Edits to a minibinder against a bacterial cupin

The target is a bacterial cupin: MSSETGTRDDLPRDDRLYDSENAGTMSPEKMQTKLEKHGHVVTSWNDIGSIELPSSAVATMYKVGLPSNEAAPTVFKMWFPPGCTIEVHTHACDYTEFILAGSQRVGGKWLYPGDVRVGLANRGYGPLVAGPDGASVLVIFATGNWQGIPLDGNDGGTLGTDELTGRFETI

The starting binder is: RDATIEEMKKVAKAVAKGEEVETPQMMVFAQFIQNWLKNNPKVDPKDMTEEQLKDVYYKASLI

Backbone model:
Amino acid sequence: MSSETGTRDDLPRDDRLYDSENAGTMSPEKMQTKLEKHGHVVTSWNDIGSIELPSSAVATMYKVGLPSNEAAPTVFKMWFPPGCTIEVHTHACDYTEFILAGSQRVGGKWLYPGDVRVGLANRGYGPLVAGPDGASVLVIFATGNWQGIPLDGNDGGTLGTDELTGRFETI
Amino acid sequence: RDATIEEMKKVAKAVAKGEEVETPQMMVFAQFIQNWLKNNPKVDPKDMTEEQLKDVYYKASLI
Repeated sequence: MSSETGTRDDLPRDDRLYDSENAGTMSPEKMQTKLEKHGHVVTSWNDIGSIELPSSAVATMYKVGLPSNEAAPTVFKMWFPPGCTIEVHTHACDYTEFILAGSQRVGGKWLYPGDVRVGLANRGYGPLVAGPDGASVLVIFATGNWQGIPLDGNDGGTLGTDELTGRFETI
Repeated sequence: RDATIEEMKKVAKAVAKGEEVETPQMMVFAQFIQNWLKNNPKVDPKDMTEEQLKDVYYKASLI
């Protein structure tokens, strides 16, 4: 059992590296136009484009449906380089995560391709640590209110009391 | 490629004016700002501070 290290010999890797020459050729405006005219669009994460975050994670973001619908479910395809660490946090909406390649530890549990994590709004999770081969993760947020809300590190384990007191009311 | 504070402020001012930005990366960051403003509704994007713009970027990384 190799679950303790986040390493397995047969793990798929994220071979879909972003190609800077073609990145971002499917702008939100172009996607909007195609969807309005034809009802669908076929594209790729590379064509939608990405942004590198301070953690060196790479994010591709798009809406389920029209880009102009700010309230629509929001999809993130994430590349987390090996060892990338995200602190405990919440989101203001429900979400689900799919491991596509590599591995990621969430809290004390390593996740692998085929694993699915379902998360509730306003409940703490993490820290998240990308394994030695990195992590490619698809995250679907139920709404457009996906922003991460950091915890100060001492709230994630006592959620029952916080539910009663509404500790996230000020968000 | 990391955004500079000047680039972040340029994007925030474009958001405030409803104007388009020049690059795909700026378009994504503009969407991050818009999402951040939904959770900080009293903040005017034209007046966003360096600390606030770094917070946009930081909170977008909590995925």

All structures and outcomes here are computed predictions, untested by experiment.

Is the binder edit F29I beneficial, detrimental or neutral? Neutral, by prediction, so the starting design remains the reference, the best so far and the basis for the next edit. In the binder's second helix, F29 only grazes target I51. Isoleucine rests against it more fully, but the added contact brings no evident gain.

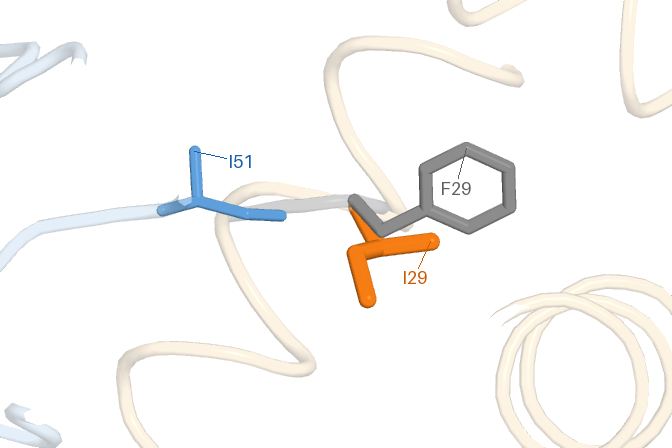
F29I beside target I51, with the old side chain gray, the new one orange and target residues blue. The close-ups each come from a single predicted structure, whose polar contacts are dashed; the discussion ignores those that don't recur across predictions.

Suppose L62N is introduced. What happens to binding? It is predicted to weaken, and the reference stays. In the binder's tail, L62 lies against target E87, H89, G148 and P150, and its backbone hydrogen bonds to H89. With asparagine, the binder cannot be placed reliably, suggesting that a small polar amide replaces leucine's nonpolar surface poorly.

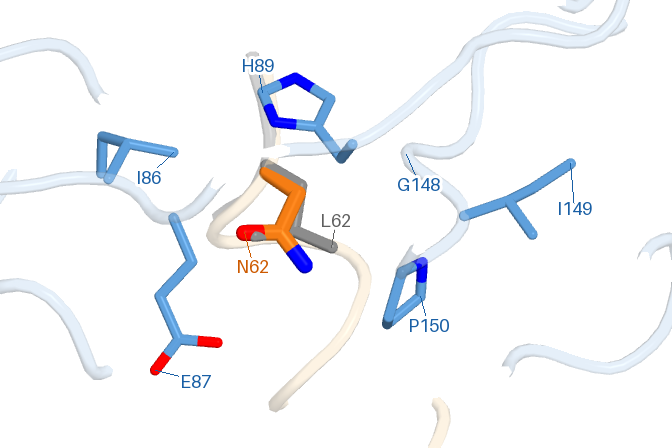
L62N among target E87, H89, G148 and P150.

Does a variant with E20Q and L62D bind more tightly than the reference? No, predicted binding is far weaker, and both edits are dropped. Glutamine removes a negative charge from a binder loop near target E29, which might ease repulsion, but aspartate puts a short, charged group in leucine's place. No dependable binding arrangement emerges. The previous round makes L62D the likelier culprit.

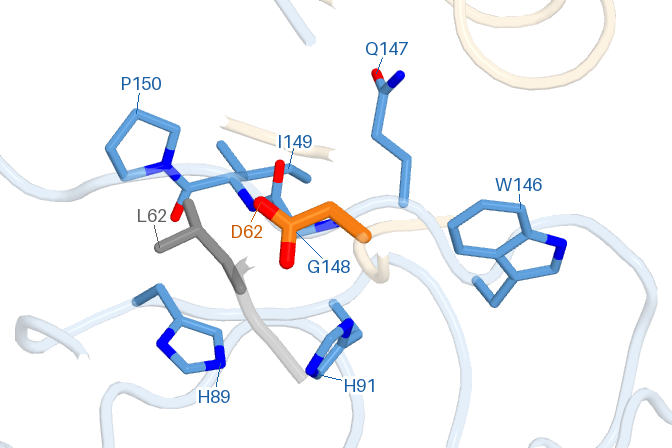
L62D laid onto the earlier design's pose, near target H89, G148 and P150.

Do N39D and L62N undermine what the reference does well? Yes, modelled binding falls, and neither is kept. Binder N39, in the second helix, hydrogen bonds to target N145, but the variant's placement is too uncertain to say whether aspartate does too. Since L62N hurts alone, we learn little about N39D.

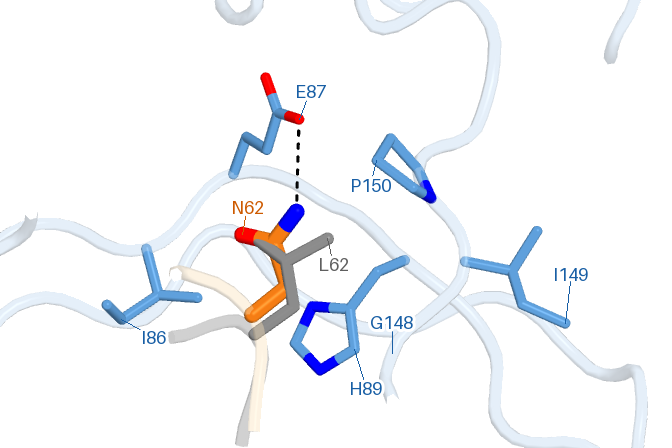
L62N with target I86, E87, H89 and P150.

With D2L, would you call the binder stronger or weaker? Much stronger, by prediction, and this becomes the reference. In the binder's opening loop, D2 has no lasting contact, whereas leucine settles against target E52 and L53. It probably helps by supplying nonpolar surface and removing a negative charge near E52. Elsewhere, binder M27 meets target S27, while binder I63 leaves target W146.

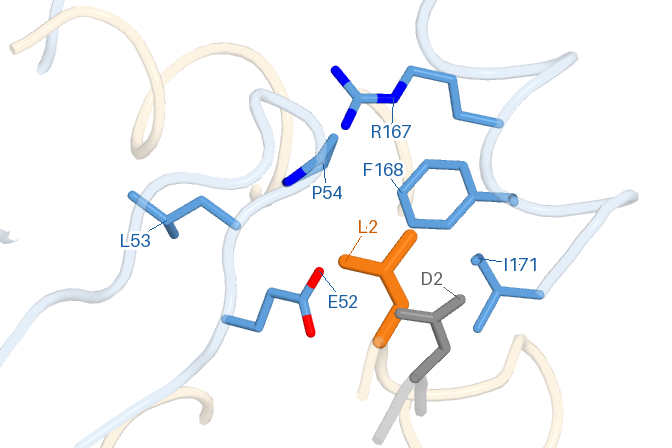
D2L near target E52, L53 and P54.

Should you prioritize R1K with Q31M when choosing binders to make? No, expected binding falls, and the reference stands. Binder R1 hydrogen bonds through its backbone to target E52, which lysine only skims. In the second helix, methionine keeps Q31's contact with target M61 and adds target P28. The lost bond may outweigh that addition, but the edits are not separated.

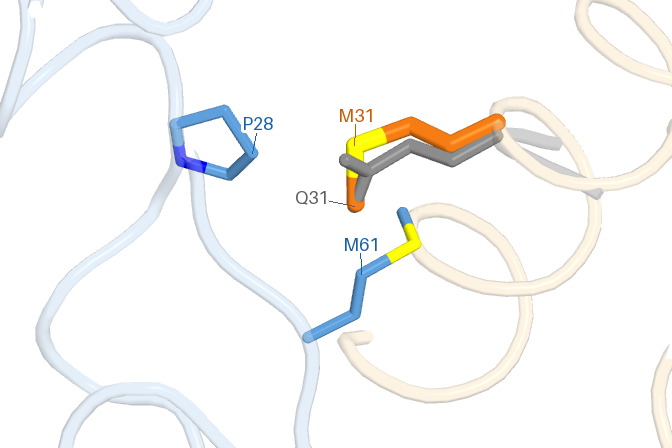
Q31M beside target P28 and M61.

Which label fits L2F with S61G: beneficial, detrimental or neutral? Severely detrimental in the prediction, so both are discarded. Binder L2 touches target E52 and L53, and S61, in the third helix, also touches L53. The variant has no trustworthy placement. The larger ring may fit badly, or flexible glycine may loosen the helix end.

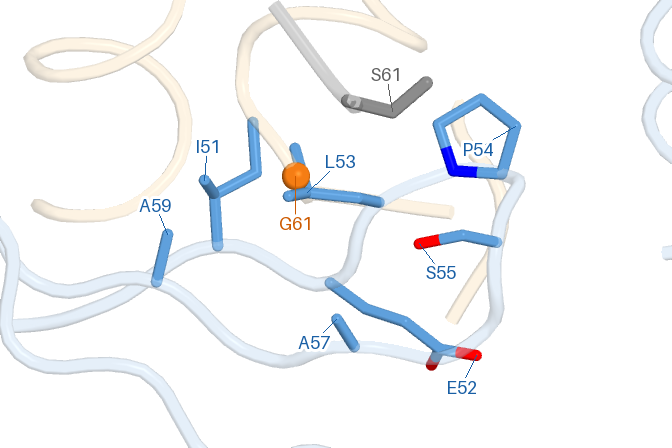
S61G laid onto the earlier design's pose, near target L53, P54 and S55.

What happens if F32Y and K59T go in together? Binding is expected to weaken sharply, and the reference holds. From the second helix, F32 nestles among target I51, L53, M61, F76 and W146. From the third, K59 touches target Q147 and P150 and shares a backbone hydrogen bond with G148. The variant's contacts are uncertain. Burying tyrosine's hydroxyl in a nonpolar pocket could be costly, though threonine may also contribute.

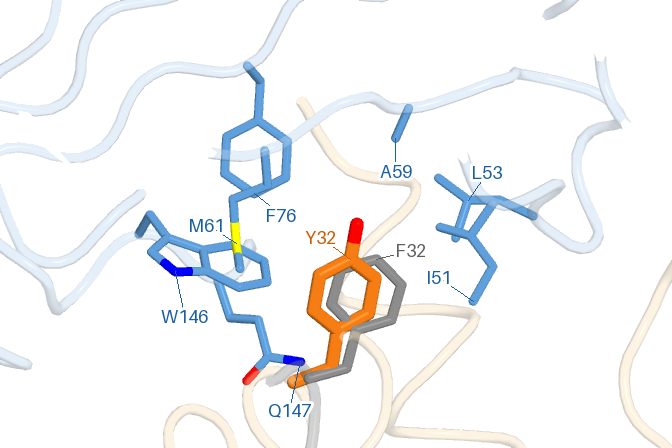
F32Y among target I51, L53, M61, F76 and W146.

Do Y58V and L62K give tighter binding than the reference? No, it is predicted to be weaker, and neither carries forward. In the third helix, Y58 hydrogen bonds to target E87 and leans on P150; valine instead meets target T161 and L164. Lysine retains most of L62's contacts but loses E87. Both positions thus abandon E87, a possible cost despite a new salt bridge between binder K38 and target E70.

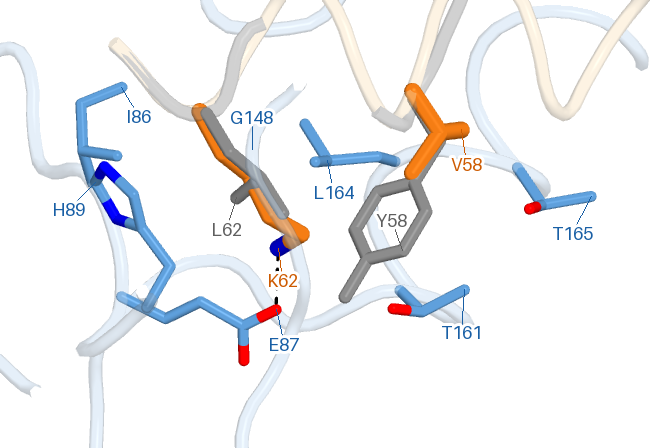
Y58V and L62K with target E87, H89, T161 and L164.

Do V28I and K59R undermine the reference? No, they build on its predicted binding, and the variant replaces it. In the second helix, the larger isoleucine keeps valine's contacts with target I51 and M61 and reaches S50. Arginine preserves the contact with target Q147 and the backbone bond to G148 but loses P150. Fuller packing at position 28 is plausible, though neither edit can take sole credit.

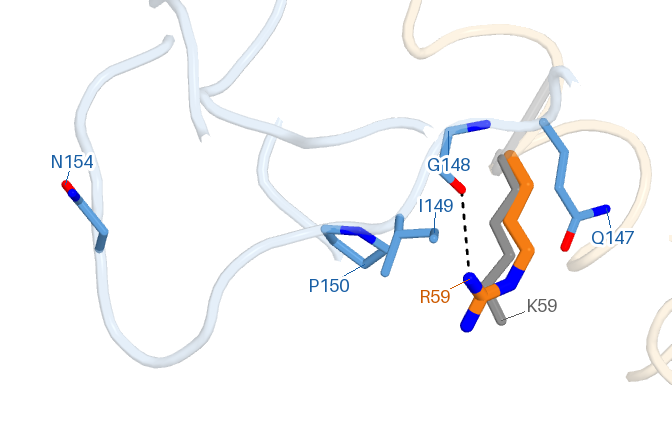
K59R beside target Q147, G148 and P150.

Would F32W make a stronger or weaker binder? Weaker, as modelled, so phenylalanine stays. Tryptophan meets the same pocket residues and adds target A59, but binder N39 loses its hydrogen bond to target N145, and binder F29 leaves target I51. The larger ring may fit only by disturbing the rest of its helix.

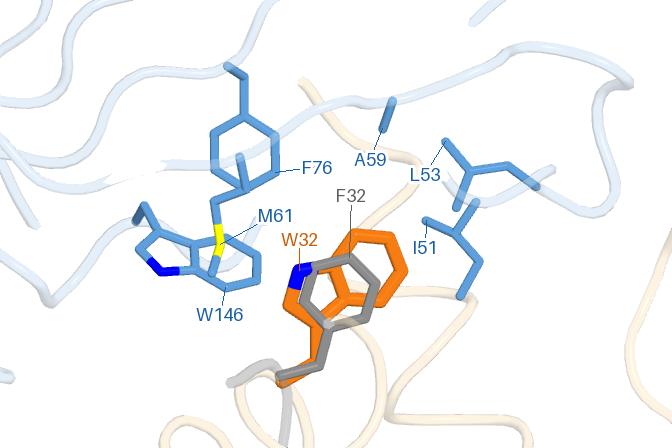
F32W among target I51, A59, M61, F76 and W146.

Does R1L with F32A deserve priority? No, computed binding drops steeply, and both are set aside. Leucine loses R1's backbone bond to target E52. Alanine gains a backbone bond to target Q147 but keeps only W146 from the pocket. The binder shifts, and its L2 leaves target E52, L53 and P54. An emptied pocket may be responsible, although this round cannot separate the edits.

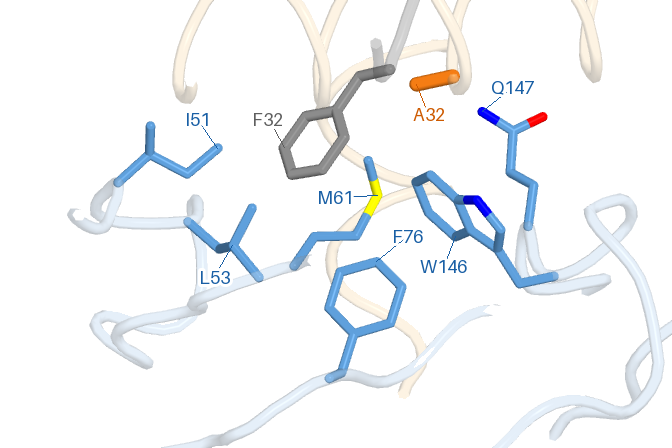
F32A with target I51, L53, W146 and Q147.

Would you label A3L beneficial, detrimental or neutral? Beneficial, by prediction, and it joins the reference. In the opening loop, alanine brushes target I171, and leucine only brushes I51 and I171, which hardly explains the gain. Binder Y58 newly reaches target T158 and L159, so the effect may be indirect.

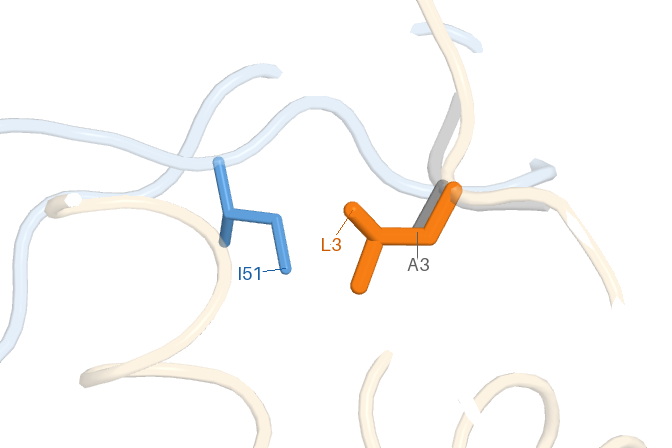
A3L near target I51.

Suppose F32A is introduced alone. What becomes of binding? It is predicted to weaken greatly, and the edit is dropped. Alanine still touches target W146 but gives up I51, L53, M61 and F76. Binder M27 and I28 pick up M61 without rescuing the design. With the edit isolated, the case for filling this pocket is much firmer.

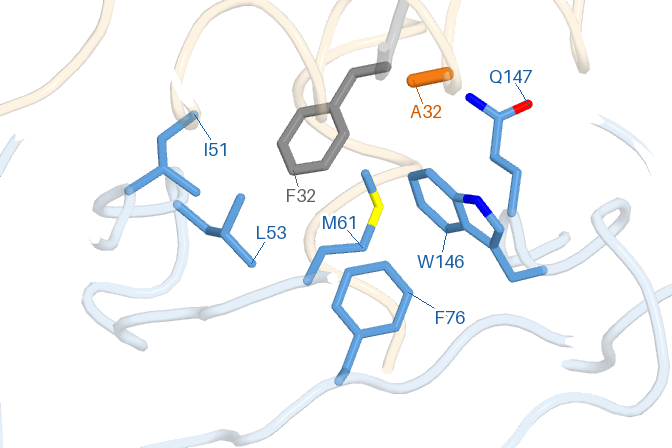
F32A among target I51, L53, M61, F76 and W146.

Does the variant with L2E and K54R hold the target more tightly? No, modelled binding is weaker, leaving the reference unchanged. By now binder L2 touches target E52, L53, P54, R167 and I171; glutamate keeps only L53 and P54. In the third helix, arginine loses K54's contact with target F168, as does nearby binder Y57. Either edit could cost useful nonpolar packing.

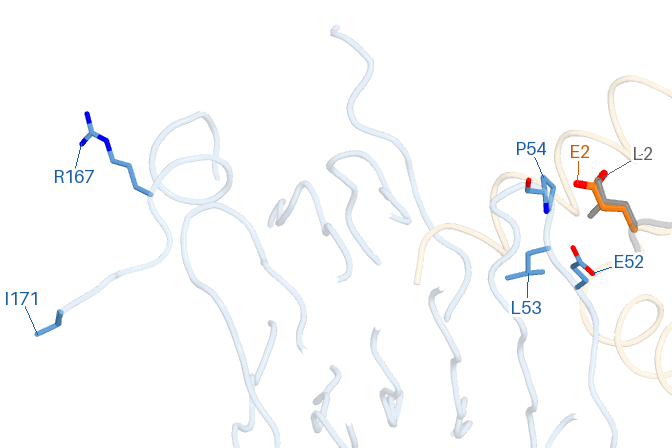
L2E near target E52, L53, P54, R167 and I171.

Does R1Q undermine what the reference achieves? No, predicted binding keeps pace, though the edit is not adopted. Glutamine preserves the backbone hydrogen bond to target E52, which suggests that a positive charge is unnecessary here.

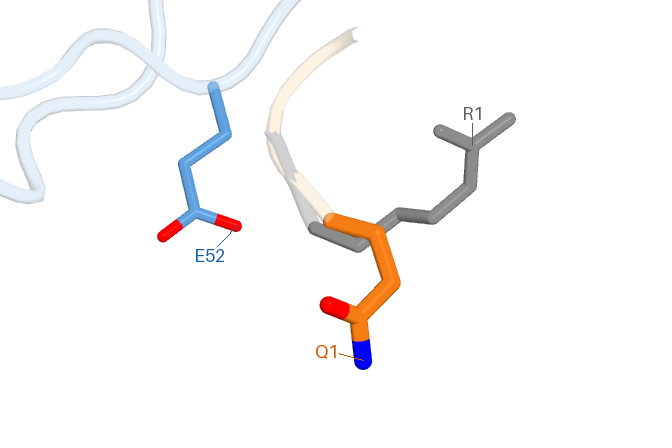
R1Q beside target E52.

Is the binder stronger or weaker with W36M? Neither; the prediction is comparable, and the reference stays. In the second helix, both side chains make only glancing contact with target Q147, so the large ring probably contributes little.

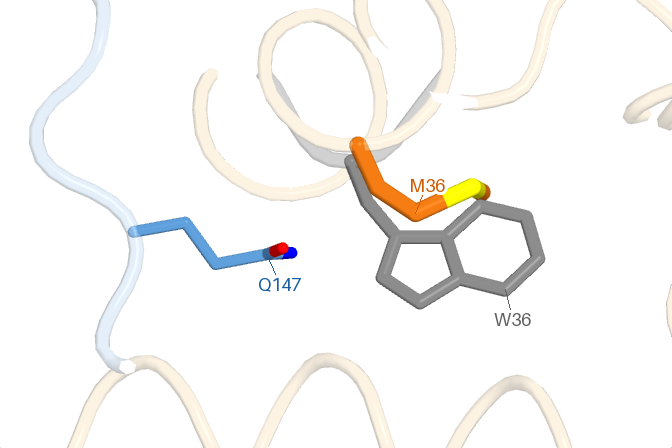
W36M beside target Q147.

Should E20D with F32P be a priority? No, expected binding falls a long way, and neither is kept. The shorter aspartate no longer sits close to the like charge of target E29, but proline retains only target W146 from the pocket. Proline may also distort the helix, and binder K38 loses its salt bridge to target E70. Earlier rounds point to F32P as the likelier cause.

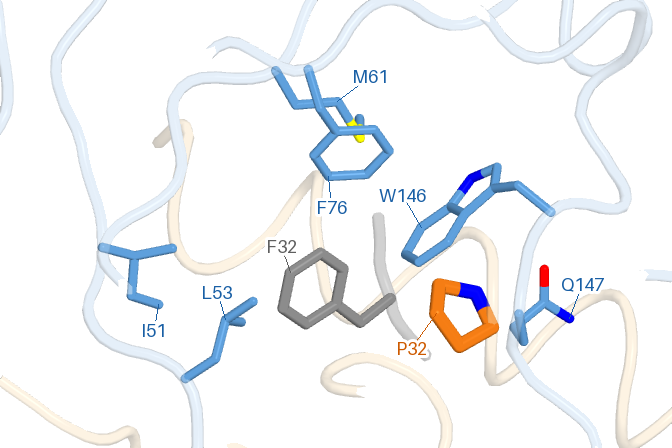
F32P among target I51, L53, M61, F76 and W146.

The best design overall carries D2L, A3L, V28I and K59R and is predicted to bind far better than the start, with a confidently modelled interface: RLLTIEEMKKVAKAVAKGEEVETPQMMIFAQFIQNWLKNNPKVDPKDMTEEQLKDVYYRASLI

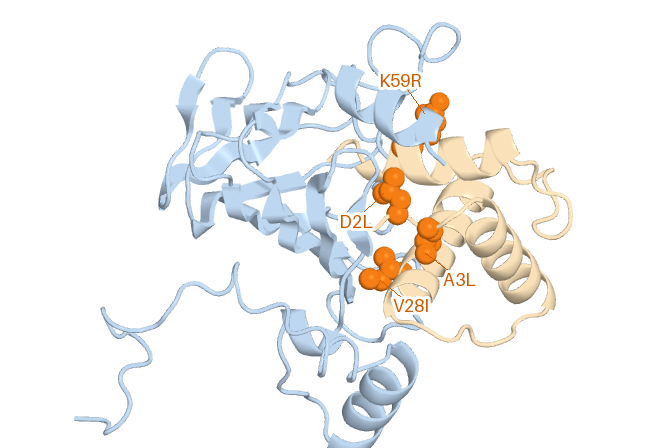
The final complex, with the target pale blue, the binder pale orange and side chains that differ from the start as orange spheres.

What, then, does this target want from a binder? The predictions favor phenylalanine at binder position 32, filling the pocket of target I51, L53, M61, F76 and W146. They favor leucine at 62, against target E87, H89 and P150, and leucine at 2, against target E52, L53 and P54. Leucine at 3 helps for less clear reasons, and isoleucine at 28 with arginine at 59 helps as a pair. Tyrosine at 58, hydrogen bonded to target E87, looks worth keeping, although it is never changed alone. Binder Y57 and I63 also cover nonpolar target surface but go untested.

The predictions disfavor shrinking or enlarging F32 and putting a short polar side chain at 62. Paired edits also caution against tyrosine or proline at 32 and charge at 62, and acidic residues at 2 fare worse than leucine. There is more latitude at 29 and 36, and at position 1 when the backbone bond to target E52 survives.